The surface we are looking at belongs to a phage head closure protein from Massilia. Our binder, a nanobody, covers a group of strands and their neighbouring loops, including an exposed tryptophan and an alanine-rich stretch.

Here is the target: MMNDRITLQRPGPGAGKLRAADAWVKVTEVWAKVLFPSGIEVVRAGTEVSIVKCSVRIRARRDIDTSWCVMFKGKAYDVESALPDTKDSQFMFLVCKGVS

And here is the starting nanobody: QVQLVESGGGSVQAGGSLRLSCAASGQTFNVIQLGWFRQAPGKEREGVAALTRFSGRTYYADSVKGRFTVSLDNAKNTVYLQMNSLKPEDTALYYCAAIKVDDGDSSSSGTYTYWGQGTQVTVSA

Predicted complex (target, then binder):
């Protein structure tokens, strides 16, 4: 059951040209299943943060690549890979990386 | 509320090297990209290099490819610009900038909205 809401964003027209504007573009919001399959969190004083991965299952689409990011519950996660769901071709998984 | 503080600027002779640092602090969890910009006297500000925070994708201006390297230490929230084989035309005020992404309206785009005060790099012939 996909009960999570995420926003998909991609590099915009300014990204490769190193412009100050339009480096990222909001594409759409979709329903998803977001899982944090291993969430070991290291917290220290100062600037140290924990880097975590998550698996984001969405309905299949062909336009996502590893330059995109996912916004979920106010946090940004970079897409590391976009993989088909081998058990159900209507869906796909995004393996994402961000901070917890 | 992201603060960016640059350091490492200075004067060097042509062919020399410098390493710039930019420490990010505050609410940095939605910072997804950091970049370096520069502005020479009488010129428009231009992008130099940028790096996506978690995936590590890099972008370089053609004028610096092969000479400059951008990198990030996520544990310290610090982005670096290693500048090698410096030329007099690299003389400029160098700024660190960050993109913080939120769930604004659908037409909103990631824009560098947080900027440091700049650090001067001077390359003499």
């Amino acid at each position: 059951m996909m009960n999570d809401r995420i926003t998909l964003q991609r590099p915009g027209p300014g990204a490769g040209k190193l412009r100050a504007a339009d480096a990222w573009v909001k594409v759409t919001e979709v329903w998803a299943k977001v899982l944090f399959p291993s969430g070991i969190e290291v917290v220290r004083a100062g600037t140290e943060v924990s880097i975590v991965k998550c698996s984001v299952r969405i309905r299949a689409r062909r336009d996502i690549d590893t330059s995109w990011c996912v916004m979920f519950k106010g946090k940004a996660y970079d897409v590391e890979s976009a993989l088909p769901d081998t058990k159900d071709s209507q869906f796909m998984f995004l393996v994402c990386k961000g901070v917890s | 509320q992201v603060q960016l503080v640059e350091s490492g600027g200075g004067s060097v002779q042509a062919g020399g090297s410098l390493r710039l640092s930019c420490a990010a602090s505050g609410q940095t969890f939605n910072v997804i990209q950091l970049g370096w910009f520069r502005q020479a006297p009488g010129k428009e500000r231009e992008g130099v290099a940028a790096l996506t925070r978690f995936s590590g994708r890099t972008y370089y201006a053609d004028s610096v490819k092969g000479r400059f390297t951008v990198s990030l230490d996520n544990a310290k929230n610090t982005v670096y610009l290693q500048m090698n084989s410096l030329k007099p035309e690299d003389t400029a005020l160098y700024y660190c900038a960050a993109i913080k992404v939120d769930d604004g309206d659908s037409s909103s785009s990631g824009t560098y909205t947080y900027w440091g005060q700049g650090t001067q790099v001077t390359v003499s012939a």

Numbering is sequential along each chain, with no antibody scheme. Every structure and change in binding we discuss is a prediction; nothing is measured. A script picks the edits and applies them to the best design so far, the baseline.

## Round 1: N30R, R57K

We begin with N30R and R57K, and the design scores below the baseline. Asn30, in the binder's CDR1, hydrogen-bonds to the backbone of target Gly74 and Ala76; the longer arginine merely grazes Gly74. In CDR2, Arg57 bonds to target Thr66 and rests against Ser67, whereas lysine finds no lasting partner. Either loss could explain the result.

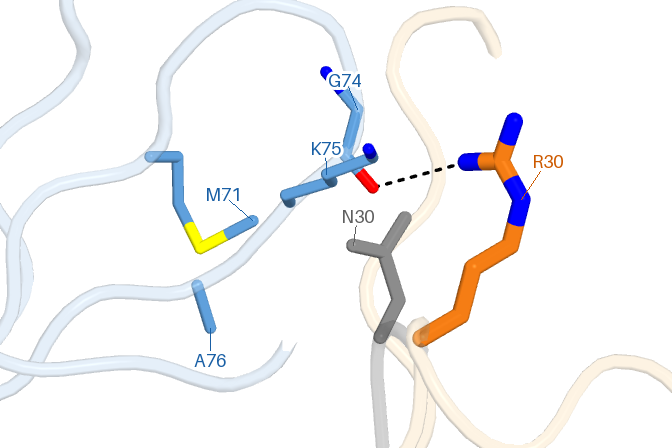
N30R near target Gly74 and Ala76, with the old side chain gray, the new one orange and target residues blue. The close-ups each come from a single predicted structure, whose polar contacts are dashed; the text goes by what most predictions agree on, which may be fewer bonds.

## Round 2: S55R, G110N

With S55R and G110N, predicted binding is weaker. Binder Arg55 keeps serine's backbone hydrogen bond to target Asp78 and adds packing against Asp78 and Glu80. In CDR3, Gly110 pairs backbone to backbone with target Ala23 and Trp24, while asparagine keeps only the Trp24 bond. Such a close approach may suit glycine best.

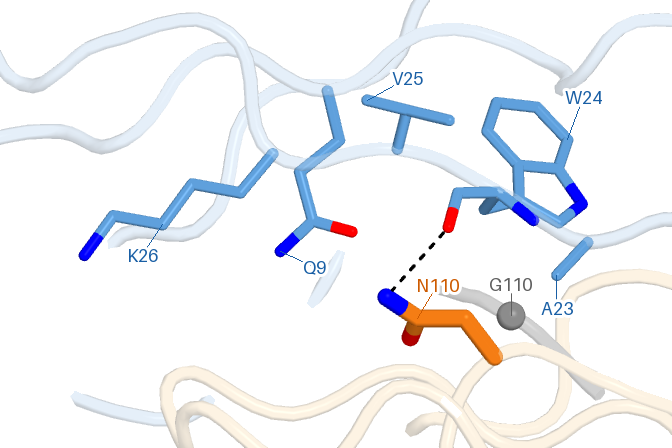
G110N beside target Ala23 and Trp24.

## Round 3: N30I, S55R, I99D

The combination of N30I, S55R and I99D scores far below the baseline. The nanobody cannot be placed reliably, so we have only chemistry to go on. Isoleucine cannot make the side-chain hydrogen bonds of binder Asn30, and aspartate puts a charge where binder Ile99 lies against target Trp24.

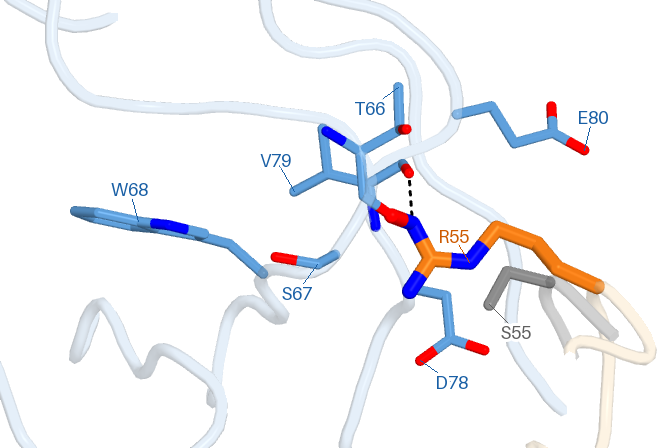
S55R near target Thr66, Asp78 and Glu80.

## Round 4: F29S, V101L

Next come F29S and V101L, and predicted binding is stronger. Binder Phe29 leans on target Lys75; serine meets target Val99 instead. At binder position 101, leucine keeps valine's contact with target Met71, and its longer reach may suit that nonpolar partner. We cannot separate the edits, and both enter the baseline.

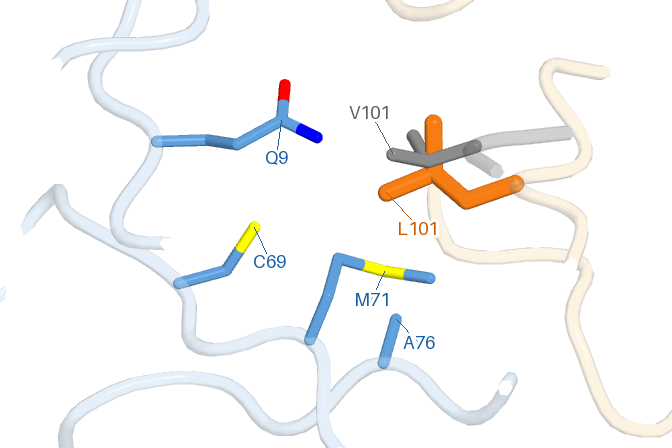
V101L with target Gln9, Cys69, Met71 and Ala76.

## Round 5: R57S, Y59S

R57S with Y59S is far inferior by the score. Binder Tyr59 spans target Ala15, Gly16 and Leu18, but serine reaches only Leu18. Shortening binder Arg57 also removes its contact with target Ser67. Small side chains probably leave too much of these loops uncovered.

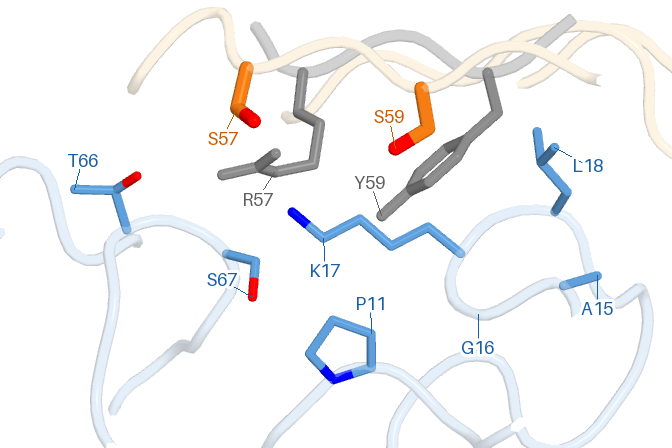
Y59S and R57S facing target Ala15, Gly16, Leu18 and Ser67.

## Round 6: A50L, D103S

After A50L and D103S, the design scores below the baseline. Binder Leu50 settles against target Leu18, which alanine only brushes. Binder Ser103 stays against target Gly74 but lacks aspartate's hydrogen bond to that backbone. The lost bond may outweigh the new packing, or leucine may fit poorly.

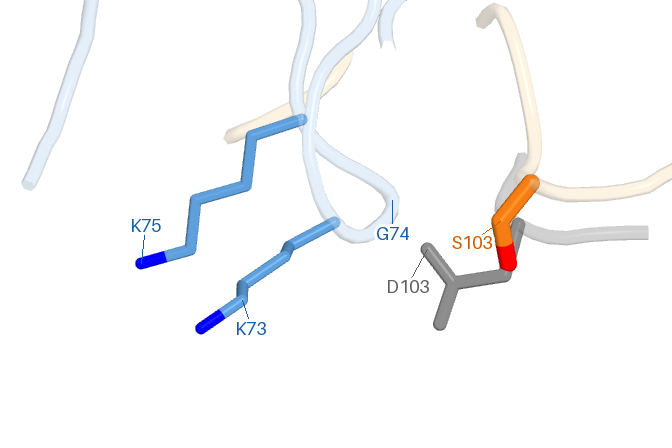
D103S beside target Lys73, Gly74 and Lys75.

## Round 7: S55K, S109G

S55K and S109G leave predicted binding essentially unchanged, so the baseline stays. Binder Lys55 trades serine's backbone bond with target Asp78 for a salt bridge, and bonds to the backbone of target Thr66 and Val79. But binder Phe54 loses its bond to Asp78 and its contact with target Lys97, and binder Arg57 leaves target Ser67. Gains and losses may cancel. Binder residue 109 only skims target Trp24 either way.

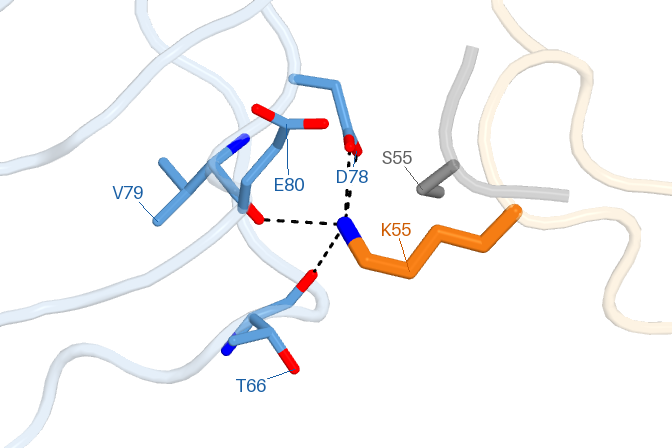
S55K among target Thr66, Asp78 and Val79.

## Round 8: I99F, G104D, T113N

Now take I99F, G104D and T113N: predicted binding is much weaker. Binder Phe99 lies on target Trp24 as isoleucine does, and binder positions 104 and 113 have no stable contact before or after. Elsewhere, despite some gains, binder Tyr59 loses target Ala15 and Gly16. Perhaps the bulkier ring shifts how the nanobody sits.

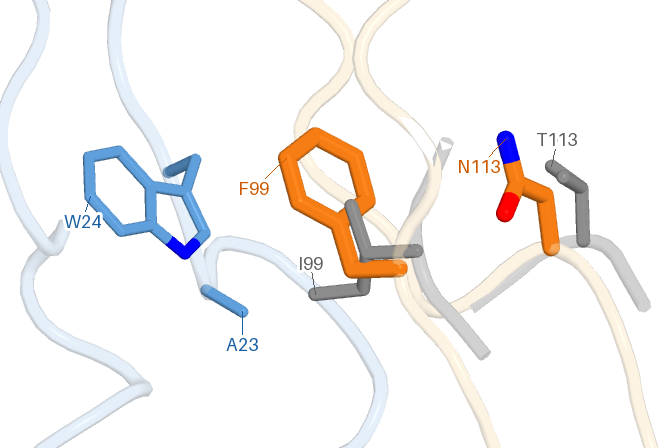
I99F and T113N, with target Ala23 and Trp24.

## Round 9: D102T, D105V, T113N

D102T, D105V and T113N together are inferior by the score. Binder Asp102 grazes target Met71 and Gly74, and threonine only Met71; the other two positions make no lasting contact in either form. CDR3 loses two negative charges, but the contacts do not explain the decline.

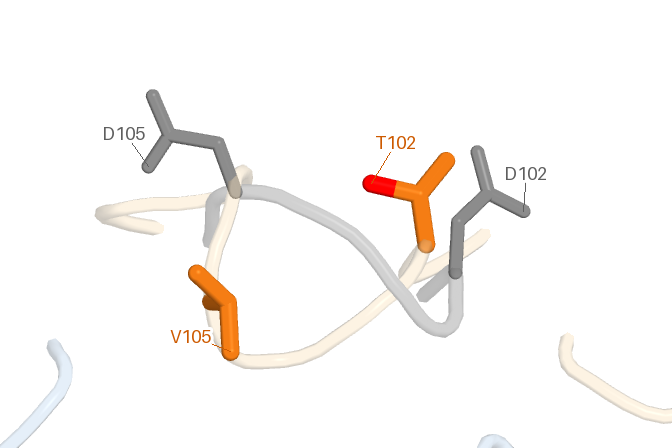
D102T and D105V, with no target residue near enough to draw.

## Round 10: R57N, S109G

Predicted binding weakens with R57N and S109G. Binder Asn57 scarcely reaches target Ser67, where arginine packs, and binder position 109 remains marginal to target Trp24. Binder Ala75 gains a contact with target Ala45. The cost could lie in asparagine's shorter reach or glycine's added flexibility.

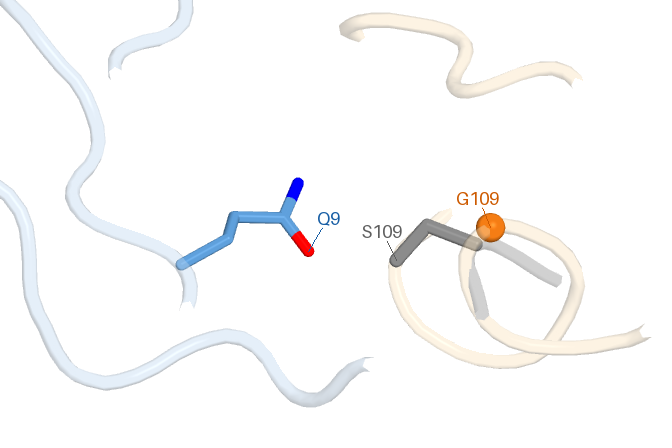
S109G with target Gln9.

## Round 11: Y59F, G110R

Pair Y59F with G110R, and the design scores far below the baseline. Binder Phe59 keeps target Leu18 but loses Ala15 and Gly16. Binder Gly110 here bonds to the backbone of target Asp22 and Ala23; arginine shifts that pairing to Ala23 and Trp24, bonds to target Gln9 and lies along Trp24, Val25 and Lys26. Those extra contacts may come at the price of a strained loop.

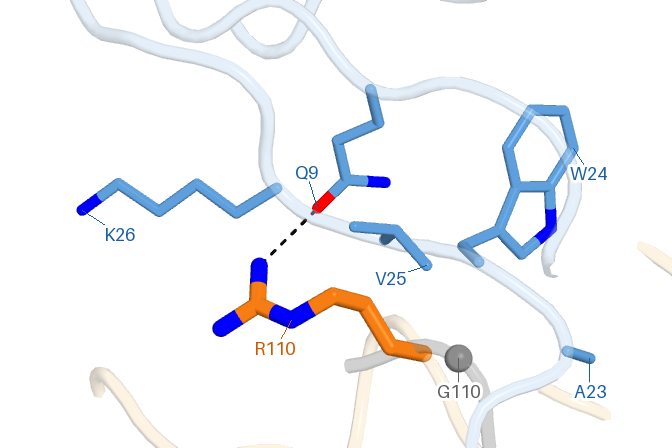
G110R alongside target Gln9, Trp24, Val25 and Lys26.

## Round 12: T28L, S55K

T28L with S55K scores above the baseline, and both edits carry forward. Binder position 28 has no settled contact as either residue. Binder Lys55 again forms the salt bridge to target Asp78 and bonds to Thr66 and Val79, with the same neighbouring losses as in round 7. The partner edit is what differs: Leu28 may help indirectly, or S109G may have masked a benefit from lysine.

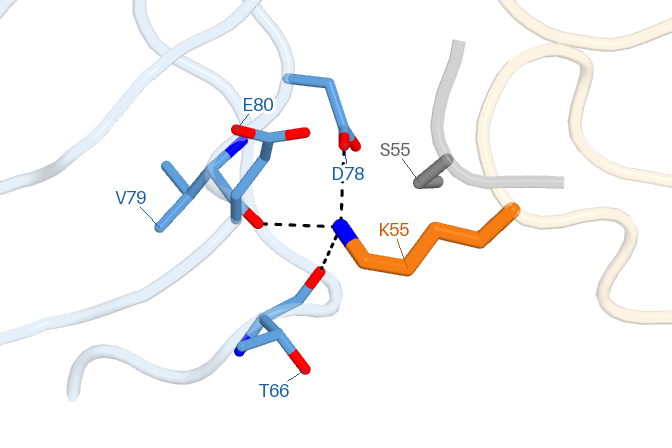
S55K with target Thr66, Asp78, Val79 and Glu80.

## Round 13: F54L, I99F, D102T

With F54L, I99F and D102T, predicted binding is far weaker. Locally, little looks amiss: binder Leu54 retains target Asp78 and Val99, binder Phe99 retains target Trp24, and binder Thr102 gains a backbone bond to target Gln9. However, binder Asn30 loses its bonds to target Gly74 and Ala76. As in round 8, I99F accompanies disruption elsewhere, which makes it a suspect.

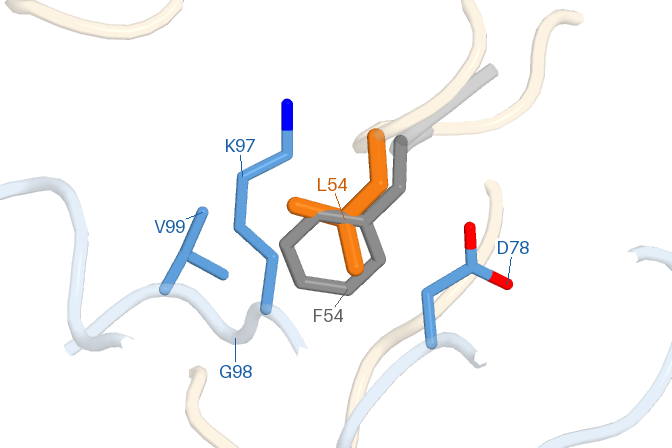
F54L against target Asp78, Lys97, Gly98 and Val99.

## Round 14: Y59F, D103S, Y112W

Y59F, D103S and Y112W score about level with the baseline and are not kept. Binder Phe59 loses target Ala15, while binder Ser103 and Trp112 give up hydrogen bonds to target Gly74 and Ala20, respectively. Binder Leu101 picks up target Cys69, but the contacts do not really explain why the losses cost so little.

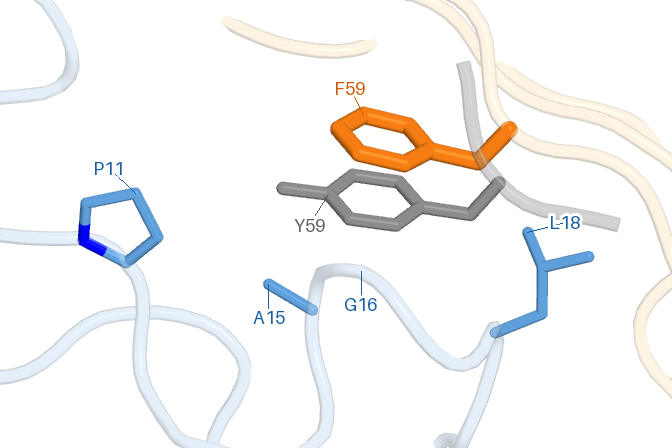
Y59F beside target Ala15, Gly16 and Leu18.

## Round 15: G104D, T111M, T113N

G104D, T111M and T113N prove superior by the score, and all join the baseline. Binder Thr111 rests on target Ala21, whereas methionine only brushes Ala20 and Ala21. Neither of the other positions holds a contact, so the gain has no evident cause at these sites. Since G104D and T113N also appear in round 8, suspicion there falls further on I99F.

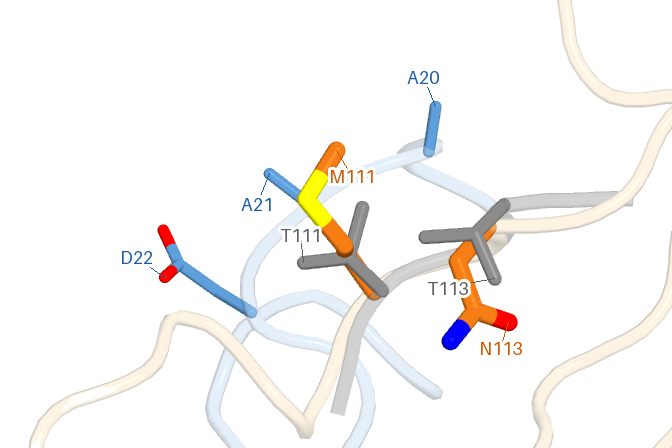
T111M and T113N, with target Ala20, Ala21 and Asp22.

## Round 16: K55E, G110I

K55E and G110I make predicted binding much weaker, and no dependable arrangement of the complex emerges. Glutamate would replace binder Lys55's salt bridge with repulsion from target Asp78. Branched isoleucine could crowd the spot where binder Gly110 meets the backbone of target Ala23 and Trp24. Either might be enough.

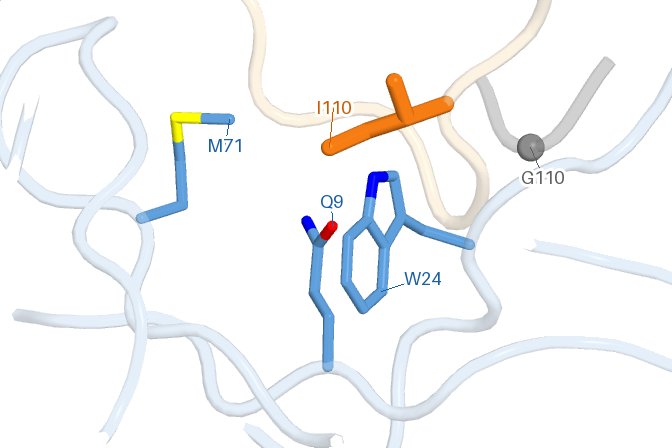
G110I near target Gln9, Trp24 and Met71.

## What this surface asks for

The best design is the baseline from round 15, carrying T28L, F29S, S55K, V101L, G104D, T111M and T113N. It scores far above the start, and its interface is predicted with confidence.

Here is its sequence: QVQLVESGGGSVQAGGSLRLSCAASGQLSNVIQLGWFRQAPGKEREGVAALTRFKGRTYYADSVKGRFTVSLDNAKNTVYLQMNSLKPEDTALYYCAAIKLDDDDSSSSGMYNYWGQGTQVTVSA

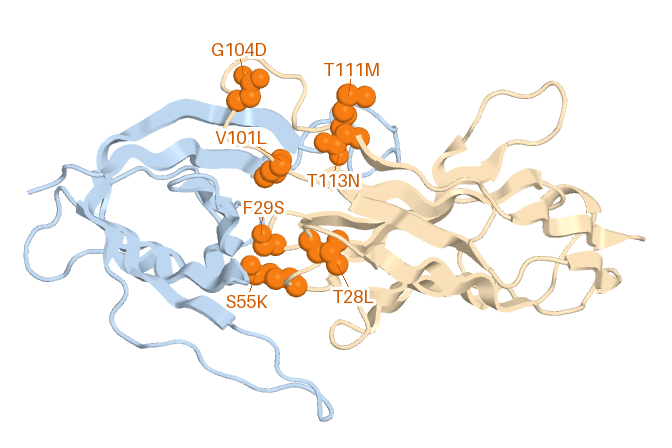
The whole final complex, with the target pale blue, the binder pale orange and side chains changed from the start as orange spheres.

So what do the predictions favor? Edits always come in groups here, so each preference is an inference. Around target Trp24, they favor aliphatic packing from binder Ile32 and Ile99, a hydrogen bond from binder Gln33, and glycine at 110 for backbone pairing. Nearby, binder Leu101 covers target Gln9 and Met71, while binder Phe37, Tyr112 and Trp115 gather aromatic rings around target Ala20.

At target Asp78, they favor a positive lysine at binder position 55, beside the ring of binder Phe54. They also favor asparagine at binder position 30, bonding to the target backbone, and a broad aromatic side chain at 59 over the loop carrying target Leu18. Binder Asp105 ends up in a salt bridge with target Lys26, though close to the like charge of target Glu29.

What the predictions discourage in the binder is bulk at 110, a ring or charge at 99, an acid at 55, and shrinking 57 and 59 together. Extra contacts alone are a poor guide to predicted binding, so look at what the rest of the interface gives up to make them.